# Sequence variants of a nanobody against transmembrane protein 214-like

The target was transmembrane protein 214-like, and the starting binder was a nanobody; residues are numbered sequentially along each chain as shown.

Target sequence: MVTVKELTRNAFLSLSAGEPLHGYRVCIQAILQDKPRMATQNLPEYLELLRSVQNRPVKCLTIMWALGQAGYYDLSQGLRVWLGIMLPVLGVKSLSSYAIAYLERLLLLHANLTKGFGIMGPKEFFPLLDFAFMPKNALSSGLQDQLRRLYPRLKALAFGAKPESTLHTYLPSFLSRATPHCPDDMKRE

Starting nanobody sequence: QVQLQESGGGLVQAGGSLRLSCAVSGSVSKIILTGWYRQAPGKQREFVASITSDGDTEYRDSVKGRFTISRDNAKNTVYLQMNSLKPEDTAVYYCNALIILDDLPLADYFYWGQGTQVTVSS

A model of the two together, with the target as the first chain:
Amino acid sequence: MVTVKELTRNAFLSLSAGEPLHGYRVCIQAILQDKPRMATQNLPEYLELLRSVQNRPVKCLTIMWALGQAGYYDLSQGLRVWLGIMLPVLGVKSLSSYAIAYLERLLLLHANLTKGFGIMGPKEFFPLLDFAFMPKNALSSGLQDQLRRLYPRLKALAFGAKPESTLHTYLPSFLSRATPHCPDDMKRE
Amino acid sequence: QVQLQESGGGLVQAGGSLRLSCAVSGSVSKIILTGWYRQAPGKQREFVASITSDGDTEYRDSVKGRFTISRDNAKNTVYLQMNSLKPEDTAVYYCNALIILDDLPLADYFYWGQGTQVTVSS
């Protein structure tokens, strides 16, 4: 059986030789339609790989692109990839534009956000708030604006249909992050 | 069909300057990232510079301060201004772009130009 790792490596080799990637995209999408967990079951291993080649933007973007195909058919799998792979490297300037573009289009492709409920917890949500609202961070103002526009949908994913019960789960994290110097935008929640 | 066309390469003496251009043509919805790579004989292709759709740039350390990447969104063209050229900058320079077509999200990815030769004599 051909794996997502093998297809990703071959796609990178073809890209480095200047060859089109259409066939690899179709193959990766077909595999992940049948076995979506092949992209998400080893996310820490893929993140370690991505960090080991962080000085090679095209290779990093190839990995992000290949794993991101998990979101073509399934919002929950795409969100798991984004939170596990792209969020941890969102502060890397060569990668941040693609990471935010991926999230925006993942949420557009899948109108029913309820399929993504229960995946995002405080560990993922608060770094997202920092990127969206903190005045000094690695994102350009344009990318921050894009991320802020996605905030209502991210809030829905984080809190689901019952914000008050979910808030009890989040409250210790909110209190630990609250300071006299916390930006007013973050305190609104 | 998307095409990337490089121009501006040539022979130059050490210390000189060249300006490379990369024009993107075809049915393009959005260009996320455009960059320059180079490949010297017998070596792997290496990153030189990139620029995002919102203007953020990144450079290989060995060219920082000497090379400047820029873009003209009206012409879908990316430029690499190369100053203070050294013999070790001799290579085929390739542009690439991460491009998104209008049809479906998560479709299509990177496109490459055919390359332009830069030769820096000592």

All structures and binding outcomes described here were computed, not measured.

## E58R/L104T/Y109K

This variant combined E58R in CDR2 with L104T and Y109K in CDR3, and it ranked far worse than the starting design, which remained the current lead. Neither Glu58 nor Leu104 had held a steady contact with the target, whereas Tyr109 had rested against target Leu21. None of the three new side chains could be placed dependably. Replacing an aromatic ring beside a leucine with a charged lysine may have contributed, but the swaps were not tested separately here.

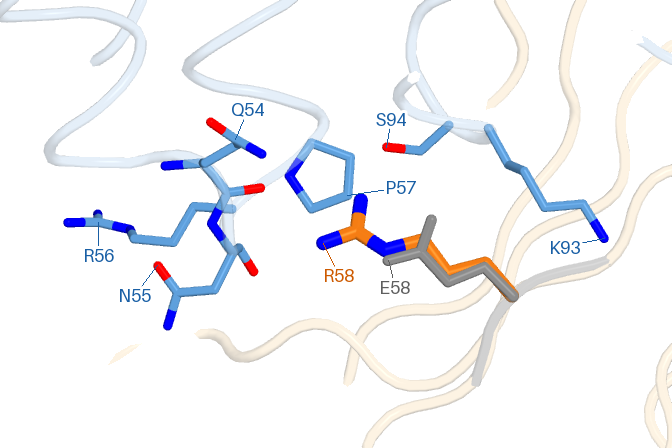
Close-up of E58R laid onto the earlier design's pose, with the old side chain in gray, the new one in orange and target residues including Arg56, Pro57, Lys93 and Ser94 in blue. Dashes in these pictures mark polar contacts in a single prediction; the text counts only contacts that most of the models share.

## D54E/L101I/L106Q

D54E in CDR2 was joined by L101I and L106Q in CDR3. The variant was predicted to bind better than the starting design and became the current lead, carrying all three swaps forward. Asp54 had only grazed target Leu143; Glu54, one carbon longer and still acidic, lay against both Lys93 and Leu143. Ile101 made a marginal contact with Arg105, where Leu101 had made none that was steady. Leu106 gave up its contacts with Gly71, Tyr72, Tyr102 and Leu109, while the backbone of Gln106 hydrogen-bonded to Arg25 and Gln29. Nearby, the binder's Pro105 and Asp108 both gained contacts with Tyr72. The better reach of Glu54 toward Lys93 is a plausible factor, but the gain belongs to the set.

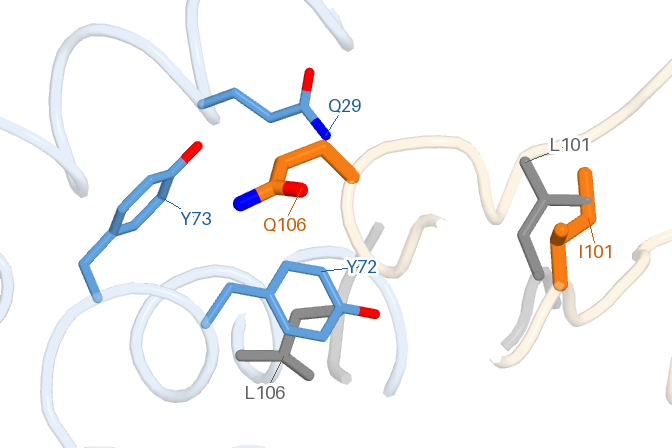
Close-up of L106Q and L101I, with the old binder laid onto the new pose and target residues Gln29, Tyr72 and Tyr73 shown.

## N96A

The single CDR3 swap N96A was disfavored by the calculation, and the current lead was kept. Asn96 had made only a slight contact with target Leu15, and the smaller Ala96 made no steady one. Elsewhere, the binder's Phe110 lost its contact with Trp65. That loss may have mattered more than the slight contact at position 96 itself.

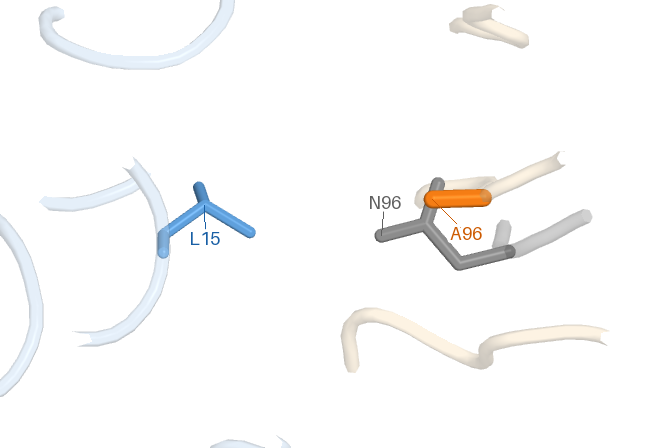
Close-up of N96A, with target Leu15 shown.

## I32W/I100L/Q106E

I32W in CDR1 was combined with I100L and Q106E in CDR3, and the result was a poorer predicted binder than the current lead, which stayed in place. Ile32 had rested against Leu61 and Tyr98; Trp32 kept Tyr98 and added Ser97 and Ala101, but lost Leu61. Leu100 no longer lay against Tyr98 and only skimmed Arg105. Glu106 contacted Tyr72, but the backbone hydrogen bonds from position 106 to Arg25 and Gln29 were gone.

There were gains elsewhere: Leu33 and Glu58 reached Pro57, and Glu54 hydrogen-bonded to Ser97. Against these, Ser53 lost its hydrogen bond to Ser97 and Asp108 lost its own to Tyr72. The lost polar contacts may have outweighed the new ones, though no single swap can be held responsible.

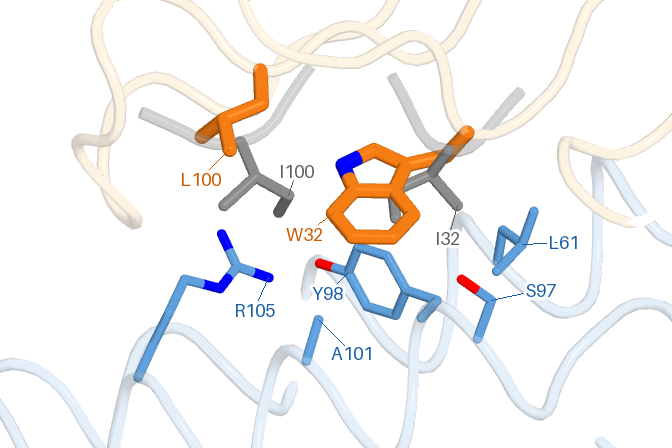
Close-up of I32W and I100L, with target residues Leu61, Ser97, Tyr98, Ala101 and Arg105 shown.

## D108W

Replacing the acidic Asp108 of CDR3 with tryptophan, D108W, ranked far worse, so the current lead was unchanged. Asp108 had formed a salt bridge with target Arg105 and a hydrogen bond to Tyr72, while its backbone hydrogen-bonded to Trp65. Trp108 had no dependable placement. The likely reason is charge: tryptophan is neutral and cannot replace the salt bridge to Arg105.

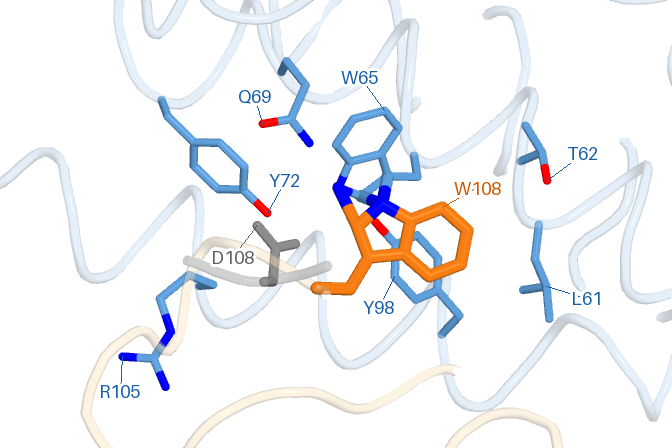
Close-up of D108W, with target residues including Trp65, Tyr72 and Arg105 shown.

## L33W

In CDR1, L33W exchanged one hydrophobic side chain for a larger, aromatic one. It was favored by the calculation and became the current lead. Leu33 had lain against target Val58 and Leu61, and Trp33 covered the same two residues. Since the contact partners did not change, the benefit may have come from the greater hydrophobic surface that tryptophan offers them.

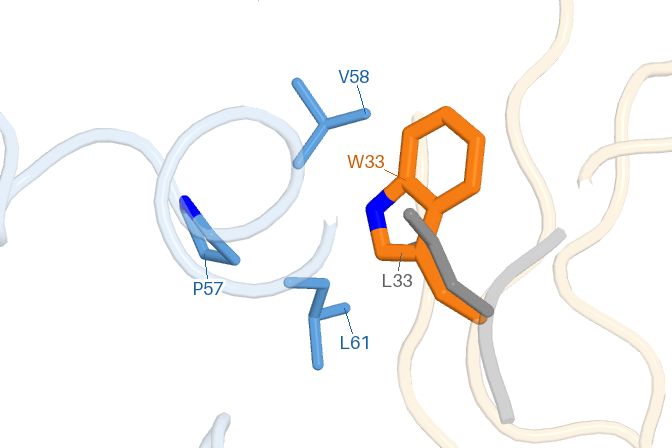
Close-up of L33W, with target residues Pro57, Val58 and Leu61 shown.

## N96H

N96H returned to the CDR3 position near Leu15, this time with a larger, ring-bearing side chain. It was expected to hurt binding, and the current lead was retained. His96 still grazed Leu15 and also brushed Val58, so direct contact was not reduced. However, the binder's Asp56, in CDR2, lost its hydrogen bond to the backbone of Ser94 and its packing against that residue. This loss may account for part of the result, but the contacts at position 96 do not.

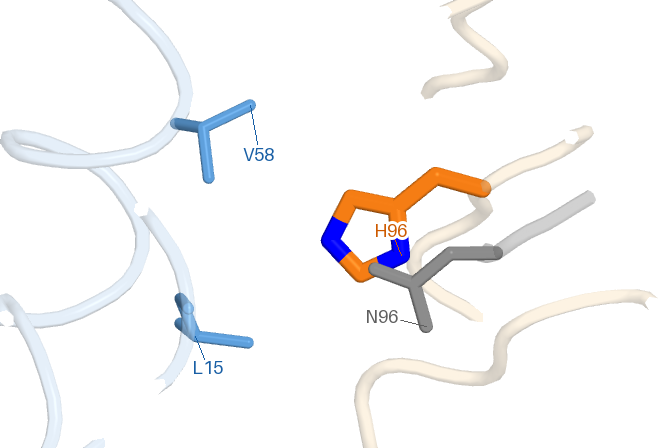
Close-up of N96H, with target residues Leu15 and Val58 shown.

## D56N/L98H/I100P

This variant joined D56N in CDR2 to L98H and I100P in CDR3. It was predicted to bind far worse than the current lead, which was not replaced. Asp56 had made a salt bridge with Lys93, rested against Lys93 and Ser94, and hydrogen-bonded to the backbone of Ser94. Leu98 had covered Leu61 and Tyr98, and Ile100 had touched Tyr98 and Arg105. The new side chains had no reliable positions. Asparagine cannot form the salt bridge, and histidine is more polar than leucine, so either change could have hurt; their shares cannot be separated.

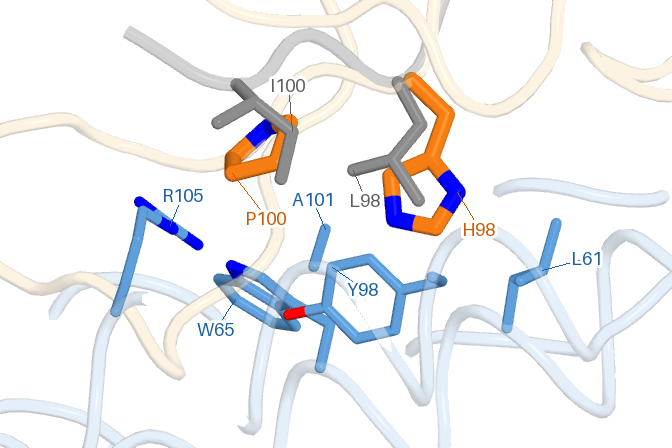
Close-up of L98H and I100P laid onto the earlier design's pose, with target residues including Leu61, Tyr98 and Arg105 shown.

## S53N

The CDR2 swap S53N replaced one small polar side chain with a bulkier polar one. It ranked far worse, and the current lead stood. Ser53 had hydrogen-bonded to target Ser97, whereas Asn53 merely brushed it. The binder's Lys30 also lost its hydrogen bond to Ser97, and Tyr109 lost its hydrogen bond to the backbone of His22. Asparagine can hydrogen-bond too, so its larger size may have been the problem.

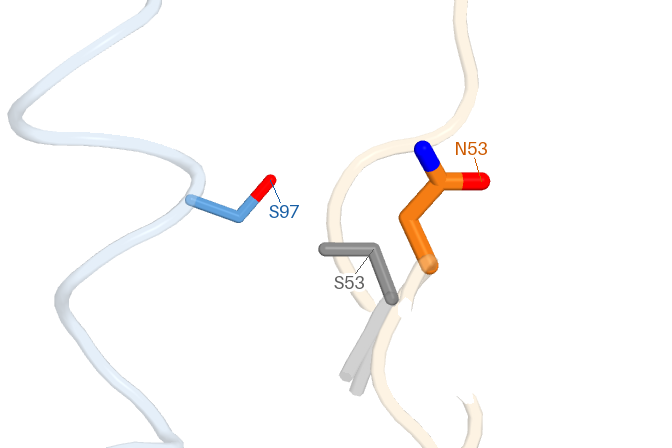
Close-up of S53N, with target Ser97 shown.

## N96M

N96M placed a longer, hydrophobic side chain at position 96 in CDR3. The calculation disfavored it strongly, leaving the current lead as it was. Met96 lay firmly against target Leu15, which Asn96 had only grazed. A fuller hydrophobic contact therefore coincided with a much poorer prediction, and the listed contacts do not explain why.

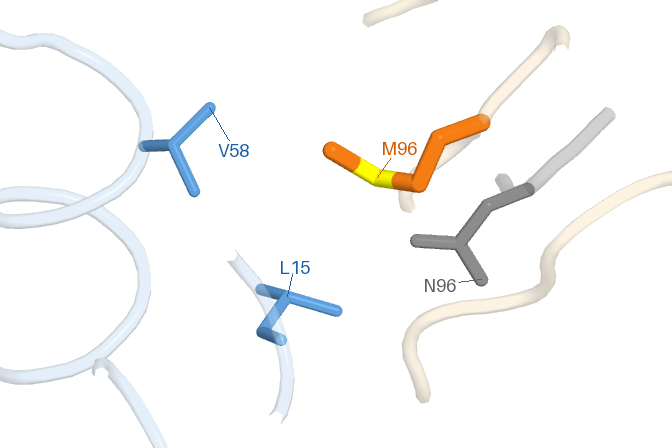
Close-up of N96M, with target residues Leu15 and Val58 shown.

## K30N

In CDR1, K30N replaced a long, positively charged side chain with a shorter, neutral one. The variant was a far poorer predicted binder, and the current lead was kept. Lys30 had hydrogen-bonded to target Ser97; Asn30 could not be placed with confidence. The shorter side chain may have been unable to maintain that contact.

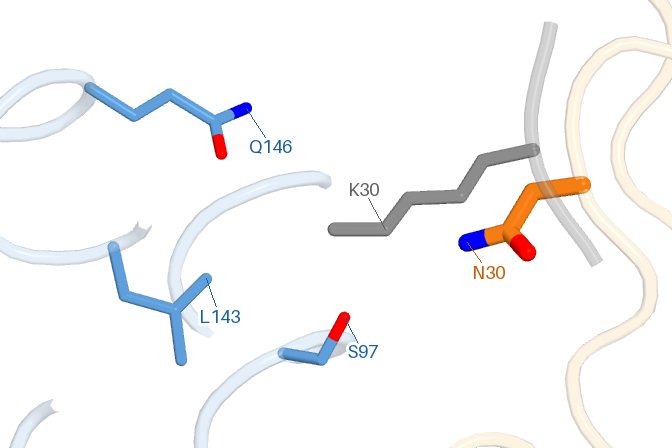
Close-up of K30N, with target residues Ser97, Leu143 and Gln146 shown.

## E54N

E54N changed the CDR2 glutamate introduced earlier to asparagine. It ranked worse, and the current lead remained. Glu54 had rested against Lys93 and Leu143 and hydrogen-bonded to Ser140. Asn54 still lay against Lys93 and hydrogen-bonded to its backbone, but it lost Leu143 and Ser140. Thr52 gained a contact with Pro57, while Asp56 lost its packing against Lys93. The shorter, neutral asparagine probably suited this site less well because it offered less reach and no negative charge beside Lys93.

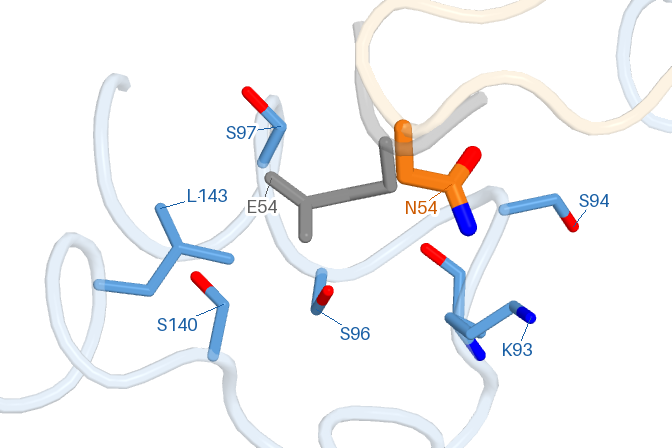
Close-up of E54N, with target residues including Lys93, Ser140 and Leu143 shown.

## T52N/L98R/Y111E

T52N in CDR2 was made together with L98R and Y111E in CDR3. The combination was predicted to bind far worse, so the current lead did not change. Thr52 had rested against Ser94, Leu98 against Leu61 and Tyr98, and Tyr111 had just reached Arg25. No replacement had a trustworthy placement. A charged arginine in place of Leu98 would be poorly matched to Leu61, which may have contributed, but the effects of the three swaps remain entangled.

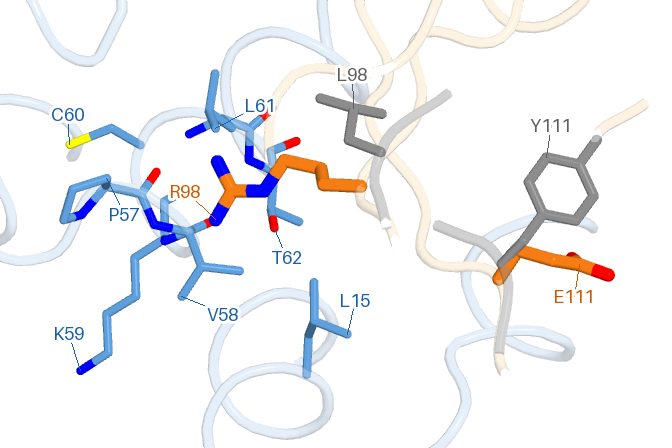
Close-up of L98R and Y111E laid onto the earlier design's pose, with target residues including Leu15, Val58 and Leu61 shown.

## F110R

F110R exchanged a CDR3 aromatic ring for a long, charged side chain. It ranked far worse than the current lead, which was retained. Phe110 had contacted Leu15, Leu21, Leu61, Thr62 and Trp65, a largely hydrophobic group. Arg110 had no dependable position. Its positive charge was probably a poor match for these surroundings.

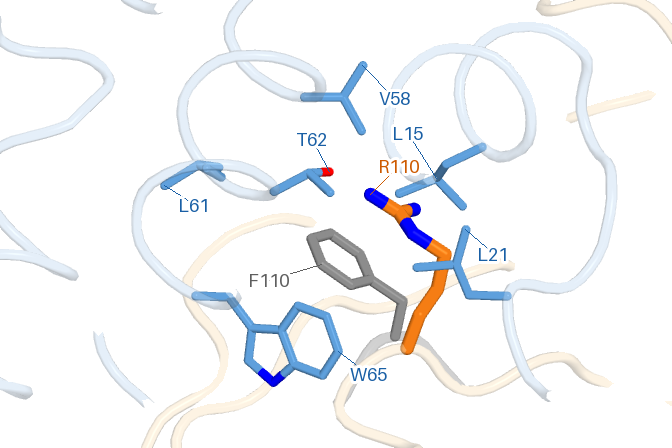
Close-up of F110R laid onto the earlier design's pose, with target residues including Leu15, Leu21, Leu61 and Trp65 shown.

## L98A

L98A tested position 98 in CDR3 on its own, with a side chain that was still nonpolar but much smaller. It was expected to hurt binding greatly, and the current lead held its place. Leu98 had covered Leu61 and Tyr98, while Ala98 could not be placed reliably. Here the loss of hydrophobic bulk is the most likely reason.

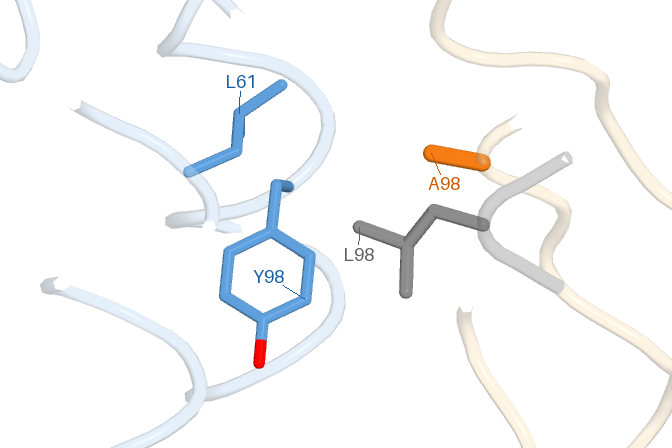
Close-up of L98A, with target residues Leu61 and Tyr98 shown.

## L104P

L104P replaced a CDR3 leucine with proline. The variant ranked better and became the current lead. Neither Leu104 nor Pro104 had a steady contact with the target, so the interface contacts offer no explanation for the improvement.

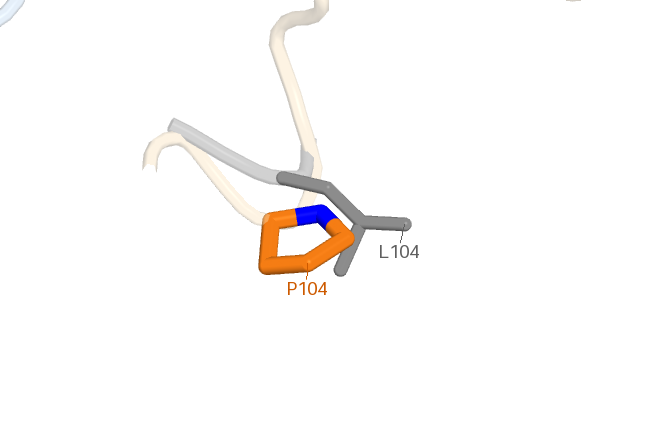
Close-up of L104P, where no target residue is close enough to be drawn.

## I32F/P105W/Y109D

I32F in CDR1 was combined with P105W and Y109D in CDR3. This variant was a far poorer predicted binder, and the current lead was not displaced. Phe32 kept Ser97 and Tyr98 and gained Ala101, but lost Leu61. Trp105 retained Leu109 but not Tyr72 or Arg105. Asp109 formed a salt bridge with Arg25, yet gave up Tyr109's contacts with Leu21 and Trp65 and its hydrogen bond to the backbone of His22.

Other new contacts, including a backbone hydrogen bond from Asp103 to Arg105, accompanied the loss of Glu54's contacts with Ser140 and Leu143 and of Ile100's with Tyr98. The new salt bridge may not have compensated for the lost aromatic contacts, but the three swaps were not separated.

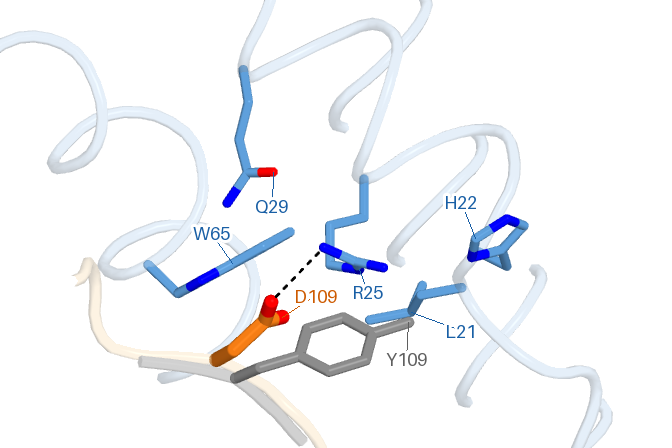
Close-up of Y109D, with target residues Leu21, His22, Arg25, Gln29 and Trp65 shown.

## The final design

The best design overall was the L104P variant, which carried L33W, D54E, L101I, L104P and L106Q relative to the start. It was predicted to bind far better than the starting design.

Final nanobody sequence: QVQLQESGGGLVQAGGSLRLSCAVSGSVSKIIWTGWYRQAPGKQREFVASITSEGDTEYRDSVKGRFTISRDNAKNTVYLQMNSLKPEDTAVYYCNALIIIDDPPQADYFYWGQGTQVTVSS

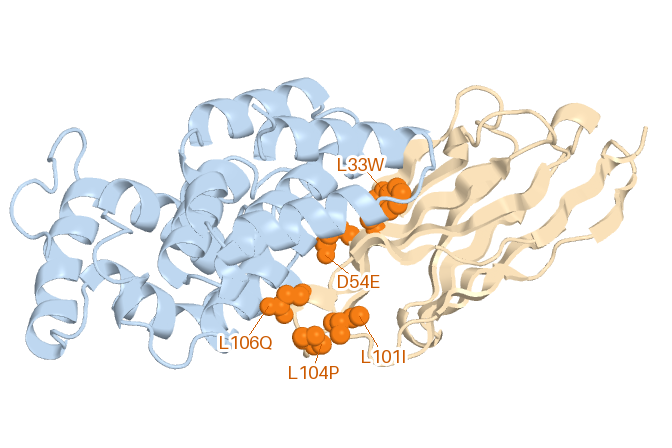
The whole final complex, with the target in pale blue, the binder in pale orange and the side chains that differ from the start as orange spheres.

## What this target wants from a binder

The predictions favor a hydrophobic center flanked by well-placed polar and acidic side chains. Phe110 and Leu98 in CDR3 carry much of that center, against target residues such as Leu15, Leu61, Trp65 and Tyr98. Position 110 should stay aromatic rather than charged, and position 98 needs more hydrophobic bulk than alanine provides. At position 33, tryptophan is favored over leucine against Val58 and Leu61. Tyr109 appears to serve through both its ring and its hydrogen bond, although its replacements were tested only in combinations. The same doubt applies to Ile32, whose aromatic replacements both lost Leu61.

Charge matters at the edges. Asp108 should remain acidic opposite Arg105, and Glu54 is preferred to asparagine near Lys93. Asp56 also pairs with Lys93, but its replacement was never isolated. Lys30 and Ser53 both hydrogen-bond to Ser97, and the single asparagine swap at each was strongly disfavored.

Contact alone is not a sufficient guide. Asn96 was preferred to alanine, histidine and methionine, even though methionine touched Leu15 more fully, while Pro104 was favored without touching the target at all. The predictions therefore advise against charge in the hydrophobic center, loss of the acidic partners of Lys93 and Arg105, and added bulk at positions 53 and 96.